Reading mutations in a minibinder against a DUF3145 protein

The binder covers a largely helical patch, bordered by loops, on a DUF3145 domain-containing protein from Actinomycetes. Every structure and binding outcome here is computed, and none is measured.

Target sequence: MTQGVLYVHSAPRALTPHIEWAASGVLSVPARIRWEDQPVGRGLQRAEMTWRGREDTGARLVSALRGMHEVRFEVTQESTAAVDGARWSCTPELGIHHAATDHAGNIVLTEDHVRGCMERAGDDPAALRRELGIALGSPWDEDLEIYRHAGEGVPMRWLHRVS

Starting binder, 80 residues: QSVRERFRRYMARMYEAFYEYLKDSGGGDDAFEFVEQFLELFLESADRYTEEDAERFLRYYRRSFRLWFAFLRELIRERR

Co-folded model of the target and the binder:
């Protein structure tokens, strides 16, 4: 058994029932998610929910939610003695980023993954930075940052990125 | 056709399917709790839906019904 967090950073309000149903099905318990307004846009909601389940729960949550266009979400899963921790991020523009995590929640990359980034980048340092950034999930983090901090005194530059 | 009428029609279909299944399977209190929570969510949401919200909801209705109903079946089997 392991545990983790489902973060729904943004969902149209009409999709929140579908998200709750998917989570309840994966978790095998009634999941009543506490939704709050997402100020980035009209009619958007956000939530976070801790969960406990089997070591395949994080992947099953991602699979259940990924088919819903317009939903931006993140799933974290803690490591066990048998299985590494994991983090998934999903946005409509970028799809799914998935990486293993250590006990502190840091993303870890395998040797083969890093070597693959180097091979694809060749002799181009900018391409290498881009490949490693993708491997670490930086584009997803950039897209999600506005949604994570909304309602904390939103800067005007965040509005430019949303529009 | 009004936003509420469209939701009521789809809710009625889902409610009837779940009710018939629970009746025939002998589902326990936990299974009825899932169905009640499901319906409460619909009722709370339907009051605030625009036409655009209704379109978004209905886009995923069939997928969610299949997943949820398959899960409900599995849940009842595991508890026996």
């Amino acid at each position: 058994m392991t545990q983790g967090v489902l973060y729904v950073h943004s969902a149209p309000r009409a999709l929140t029932p579908h998200i709750e149903w998917a989570a309840s099905g994966v978790l095998s318990v009634p999941a009543r998610i506490r939704w709050e307004d997402q100020p980035v846009g009209r009619g958007l909601q956000r939530a976070e929910m801790t969960w406990r389940g089997r070591e395949d729960t994080g992947a099953r949550l991602v699979s259940a939610l990924r088919g819903m266009h317009e939903v931006r979400f993140e799933v974290t899963q803690e490591s066990t003695a048998a299985v590494d921790g994991a983090r998934w991020s999903c946005t409509p523009e970028l799809g799914i980023h998935h990486a293993a995590t250590d006990h502190a929640g840091n993303i870890v990359l395998t040797e083969d993954h890093v070597r693959g980034c180097m091979e694809r980048a060749g002799d181009d340092p900018a391409a290498l930075r881009r490949e490693l950034g993708i491997a670490l999930g930086s584009p997803w983090d950039e897209d999600l940052e506005i949604y994570r901090h909304a309602g904390e005194g939103v800067p005007m530059r965040w509005l430019h990125r949303v529009s | 056709q009004s936003v509420r009428e469209r939701f009521r029609r789809y809710m009625a279909r889902m409610y009837e399917a779940f009710y018939e299944y629970l009746k025939d399977s002998g589902g326990g209190d936990d299974a009825f709790e899932f169905v009640e929570q499901f319906l409460e969510l619909f009722l709370e949401s339907a009051d605030r839906y625009t036409e655009e919200d209704a379109e978004r909801f209905l886009r995923y209705y069939r997928r969610s019904f299949r997943l949820w109903f398959a899960f409900l079946r599995e849940l009842i089997r595991e508890r026996r």

The binder's second and third helices lie across the target helix bearing H18, E20 and W21, reaching target P30 and R32 on one side and R13 and E70 elsewhere on the rim. Each step mutates the binder and is compared with the incumbent, the best design so far.

Does F34I/R59D make the starting binder stickier to the target? No, it is predicted to be far less sticky. Binder F34, on the second helix, rests against target S24, V29 and P30, while R59, on the third, only grazes target E70. The variant has no reliable modelled pose, so its contacts are unknown. Losing the ring or putting an acid near E70 could each be responsible.

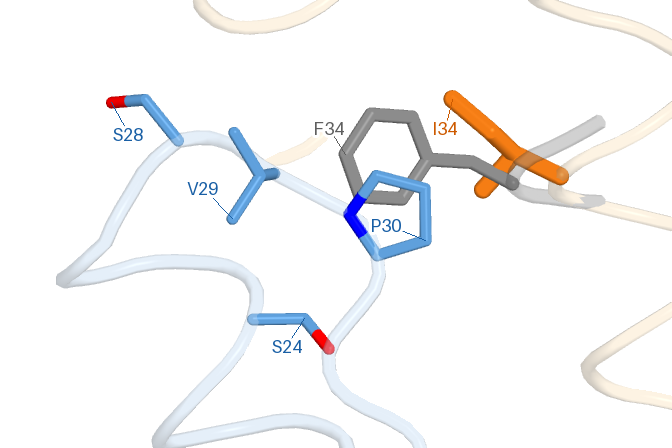
F34I near target S24, S28, V29 and P30, with the variant laid onto the earlier pose (old side chain gray, new orange, target blue). The close-ups each come from a single predicted structure, whose polar contacts are dashed; the text goes by what most predictions agree on, which may be fewer bonds.

Does W68Y damage binding? It doesn't; predicted binding improves. On the third helix, binder W68 touches target W21 and S24. The tyrosine keeps only W21, and binder L41 now reaches W21 too. Perhaps the smaller ring lets the helices settle better around that tryptophan. This variant becomes the incumbent.

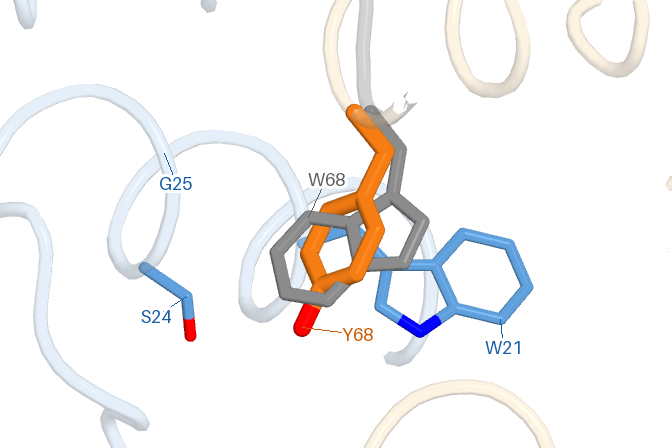
W68Y beside target W21, S24 and G25.

Does D30A/F34E/S64N make this a weaker binder? Yes, much weaker in the prediction. Binder D30 has no lasting target contact, but F34 covers target V29 and P30, and S64, on the third helix, hydrogen-bonds to target H18. No dependable pose emerges. Placing a charge against nonpolar residues is a plausible cost, though the mutations cannot be separated.

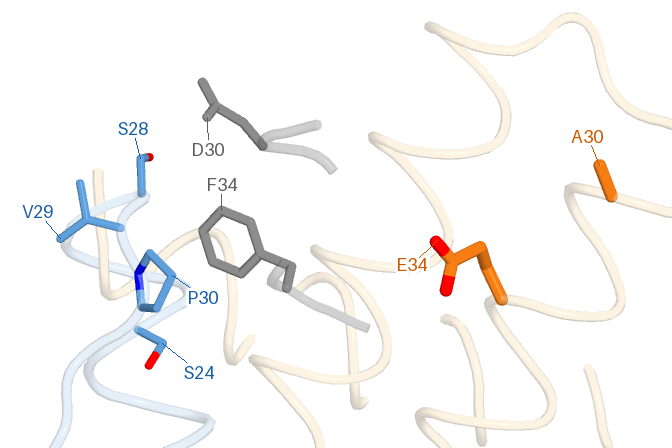
F34E and D30A with target S24, S28, V29 and P30, the variant laid onto the earlier pose.

Does the E33A/D53N variant bind more tightly than the incumbent? No, it is expected to bind far less tightly. Binder E33 makes no steady contact, whereas D53, early in the third helix, forms a salt bridge with target R13. The variant cannot be placed with confidence. Asparagine lacks the charge for that bridge, making it the likelier cause.

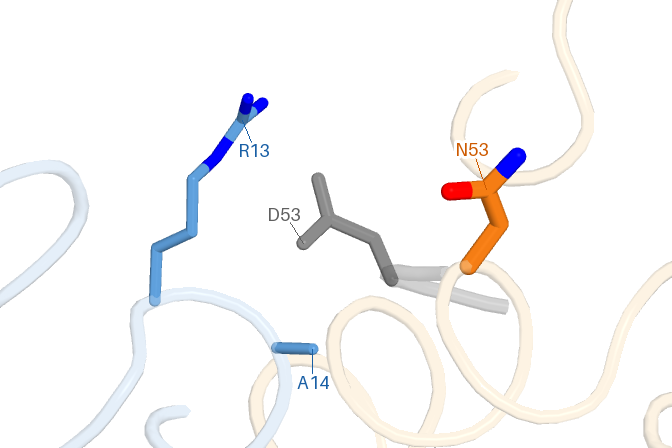
D53N near target R13 and A14, the variant laid onto the earlier pose.

Which way does D24E/R56L/F71D push affinity? Sharply down, by the prediction. Binder position 24, on the first helix, stays clear of the target. On the third helix, L56 gives up arginine's salt bridge to target E70 but adds contact with L15, while D71 loses phenylalanine's contact with target G25. Binder L41 also leaves W21. Removing the ring may be what hurts, but it is not tested alone.

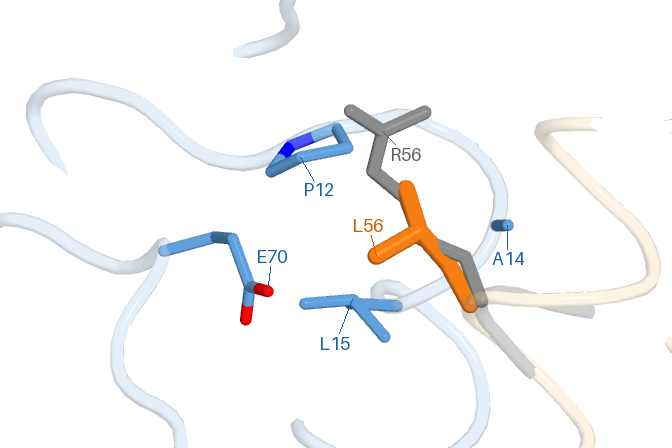
R56L among target P12, A14, L15 and E70.

Does Q37Y/F38R/S45R, all on the second helix, make the binder stickier? No, much less sticky, as modelled. Binder residue 37 moves from target P30 to W21, R38 adds a hydrogen bond to target H18, and the formerly idle position 45 bonds to target T16 and E20. However, R45 also lies near the like-charged target R32, and the pose shifts, pulling binder F34 off P30 and L41 and F57 off W21. These costs appear to outweigh the new bonds.

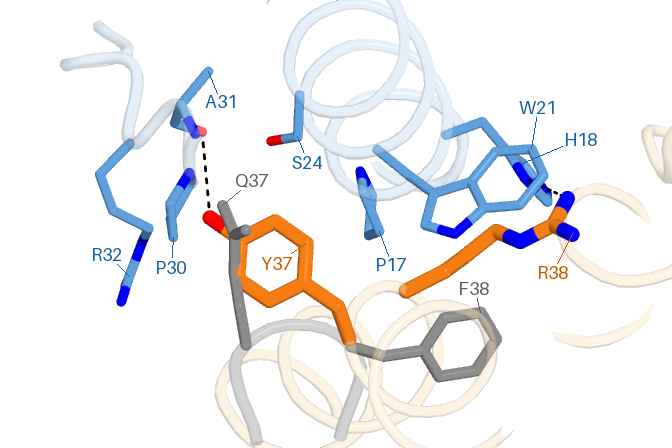
Q37Y and F38R with target P17, H18, W21, S24, P30, A31 and R32.

Does S45R/R48S/R56L damage binding? It doesn't; computed binding improves. Where serine made no steady contact, binder R45 hydrogen-bonds to target T16, lies against P17 and pairs with E20. Binder S48 keeps the backbone hydrogen bond to target R13, which needs no arginine side chain. L56 trades the E70 salt bridge for nonpolar contact with target A14 and L15, and binder Y60 now hydrogen-bonds to E70. All three are carried forward and share the credit. S45R and R56L each appeared in a losing set, so a set's result need not describe its members.

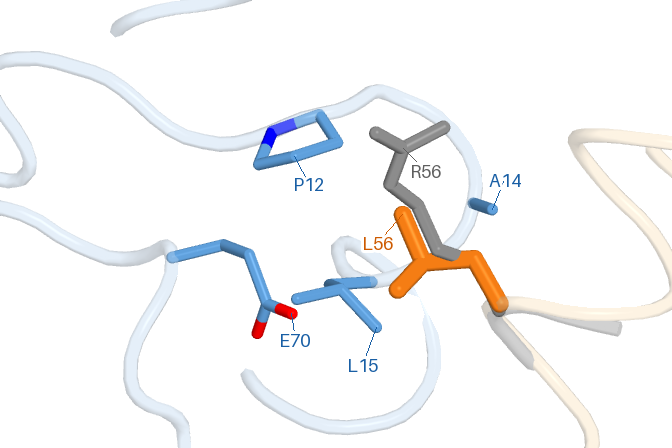
R56L against target P12, A14, L15 and E70.

Does F34N/F38V/S64Y make this a weaker binder? Yes, it is predicted to be far weaker. Binder N34 and V38 lose the phenylalanines' hold on target S28, V29, P30 and W21. Y64 reaches target A22 and M68 but forfeits serine's hydrogen bond to H18, and binder E40 parts from target R32. The added bulk apparently cannot make up for these losses.

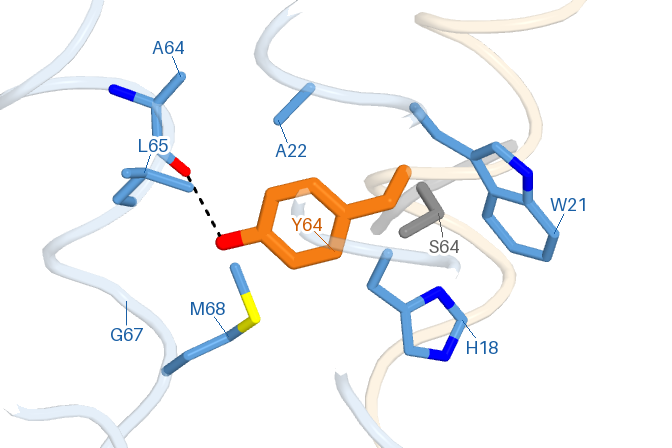
S64Y with target H18, W21, A22, A64, L65, G67 and M68.

Does the R45F/F57Y/S64Y variant bind more tightly than the incumbent? No, far less tightly in the model. Binder F45 cannot make arginine's bonds to target T16 and E20. On the third helix, Y57 keeps target H18 but loses phenylalanine's packing against P17 and W21, and Y64 again gives up the H18 hydrogen bond. Any of these could contribute.

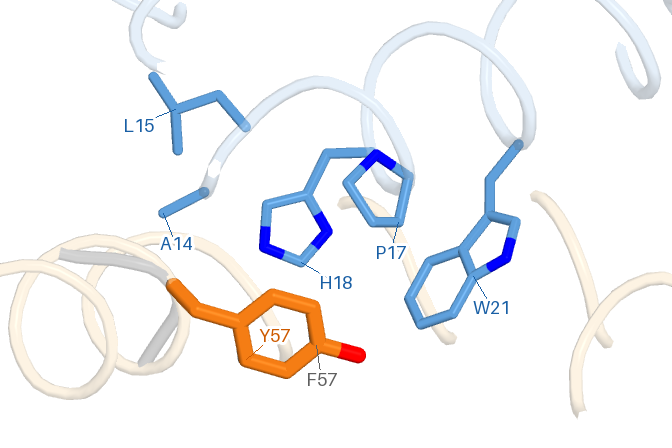
F57Y near target A14, L15, P17, H18 and W21.

Does Q37Y/F38R push affinity up or down? Up, according to the prediction. Binder Q37 only rested on target P30; the tyrosine spreads over W21, S24, P30 and A31 and hydrogen-bonds to the backbone of E20 and A31. A ring with a hydroxyl suits this mix of nonpolar surface and exposed backbone. R38 still leans on W21, though without the earlier backbone hydrogen bond. Both join the incumbent. The earlier losing variant with this pair also had R45 but lacked R48S/R56L, so the pair's value seems to depend on its background.

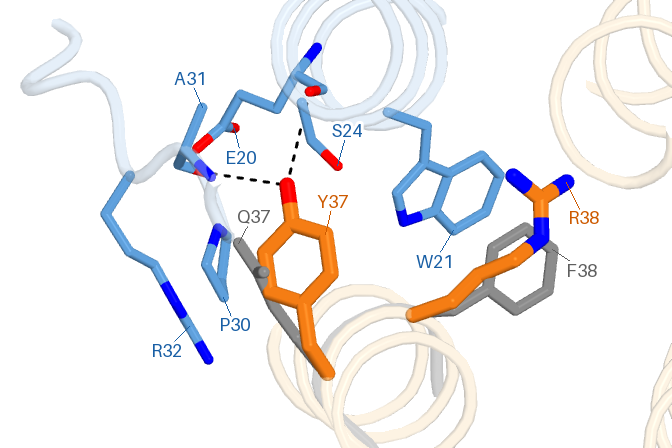
Q37Y and F38R with target E20, W21, S24, P30, A31 and R32.

Does F34E/D53E make the binder stickier? No, predicted stickiness falls steeply. Binder E53 retains the salt bridge to target R13. E34 gains one to target R32 but abandons S28, V29 and P30, and binder Y37 loses W21, S24 and its bond to E20. An exposed ion pair is probably poor compensation for that packing.

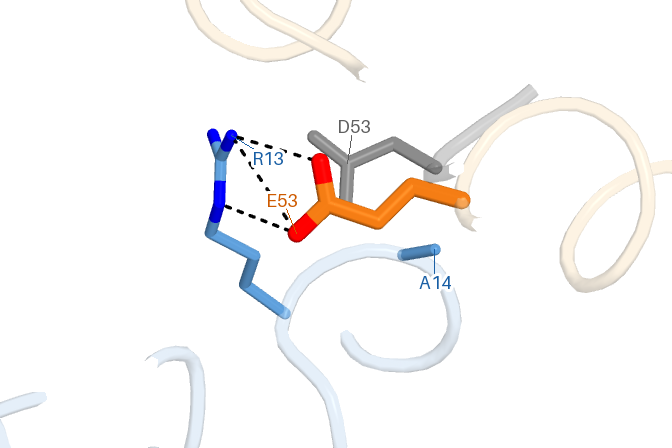
D53E beside target R13 and A14.

Does Y15F/Y61S damage binding? It does; modelled binding suffers badly. Binder residue 15, on the first helix, goes from grazing target W21 to packing against it, while residue 61, on the third, only brushes H18 either way. Binder Y37 again loses E20, W21 and S24. The local contacts do not explain this; the tyrosines may support the binder's own fold.

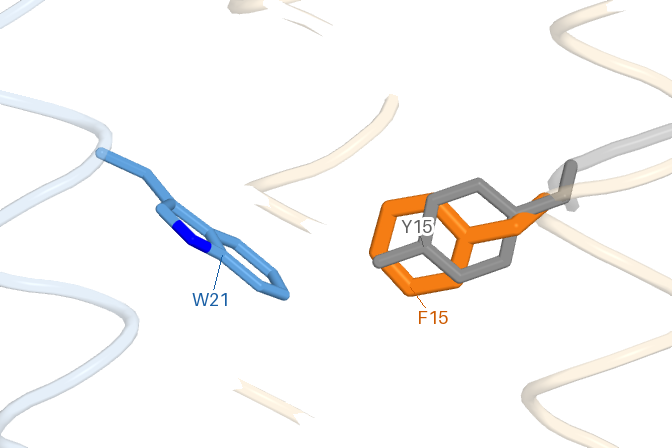
Y15F beside target W21.

Does Y19F/L41V make this a weaker binder? Yes, far weaker, as computed. Binder position 19 has no steady target contact in either form. L41, in the middle of the second helix, touches target P17, E20, W21 and R32, whereas valine scarcely reaches E20. The shorter side chain probably leaves a gap, and binder F34 and Y37 lose contacts too.

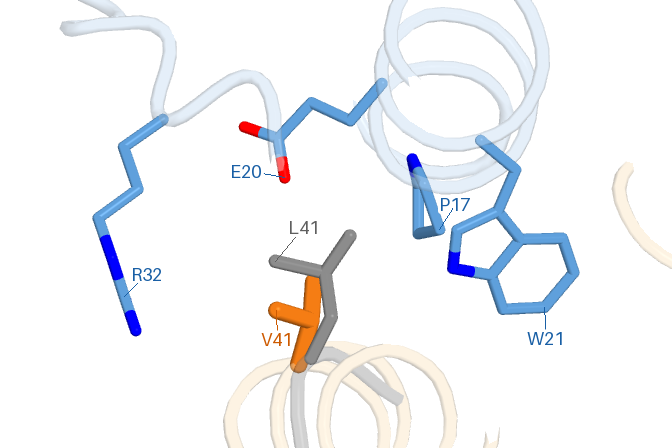
L41V with target P17, E20, W21 and R32.

Does the F34E/Y61S variant bind more tightly than the incumbent? No, it is predicted to bind much less tightly. Binder E34 keeps target P30 and pairs with R32 but loses S28 and V29, and S61 still only skims target H18. Binder R38 gains a salt bridge to target E20, yet Y37 slips off W21 and S24. Again, new charge pairs seem not to replace ring packing.

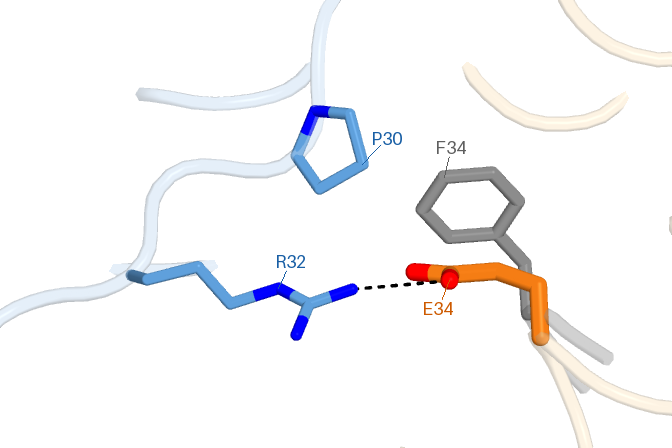
F34E near target P30 and R32, with the old binder laid onto the new pose.

Which way does T50N/Y61S/S64N move affinity? Far down, in the model. Binder loop residue 50 still just brushes target R13, residue 61 does the same at H18, and N64 preserves the H18 hydrogen bond. Nevertheless the pose shifts, and binder F34 leaves target S28, V29 and P30. Contacts at the mutated positions do not account for it.

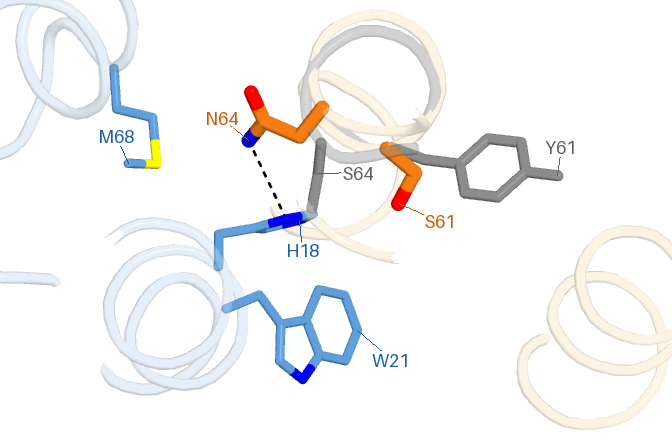
S64N and Y61S with target H18, W21 and M68.

Does D53E/S64N make the binder stickier? No, it is expected to be far less sticky. Binder E53 and N64 keep their predecessors' bonds to target R13 and H18, but binder F34 loses target S28 and V29, and Y37 its bond to E20. Possibly the longer side chains hold the same partners only by displacing the binder.

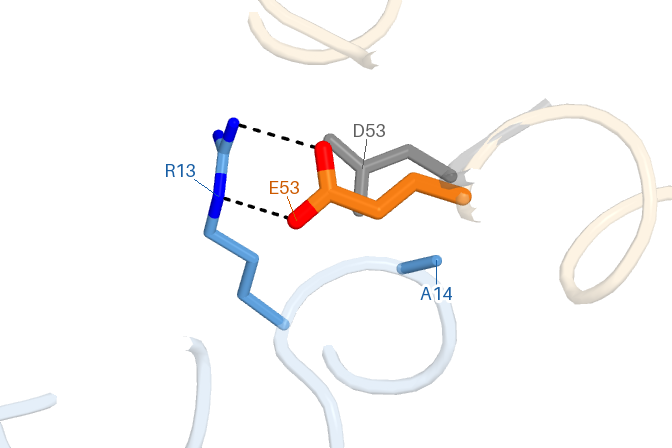
D53E with target R13 and A14.

The best design overall carries Q37Y/F38R/S45R/R48S/R56L/W68Y. It is predicted to bind far better than the starting binder, with a confidently modelled interface.

Final binder: QSVRERFRRYMARMYEAFYEYLKDSGGGDDAFEFVEYRLELFLERADSYTEEDAELFLRYYRRSFRLYFAFLRELIRERR

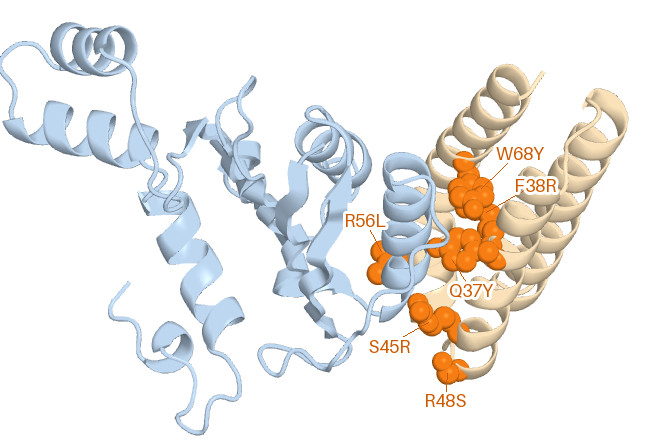
The final complex, with the target pale blue, the binder pale orange and side chains that differ from the start as orange spheres.

The predictions favor a binder that surrounds target W21 with Y37, R38, L41, F42, F57 and Y68, and keeps phenylalanines at 34 and 71 against the stretch from target G25 to P30. They favor leucine at binder 56 against target P12, A14 and L15, with Y60 bonding to E70. Around this packing sit matched charges: binder R45 with target E20, D53 with R13, E40 and E44 with R32, and R59 with E70. A small serine at binder 64 suits target H18.

They disfavor designs that replace F34 or F71, shorten L41, enlarge S64, alter D53 or cut Y61 down to serine. Those mutations all came in combinations, so each warning is an inference.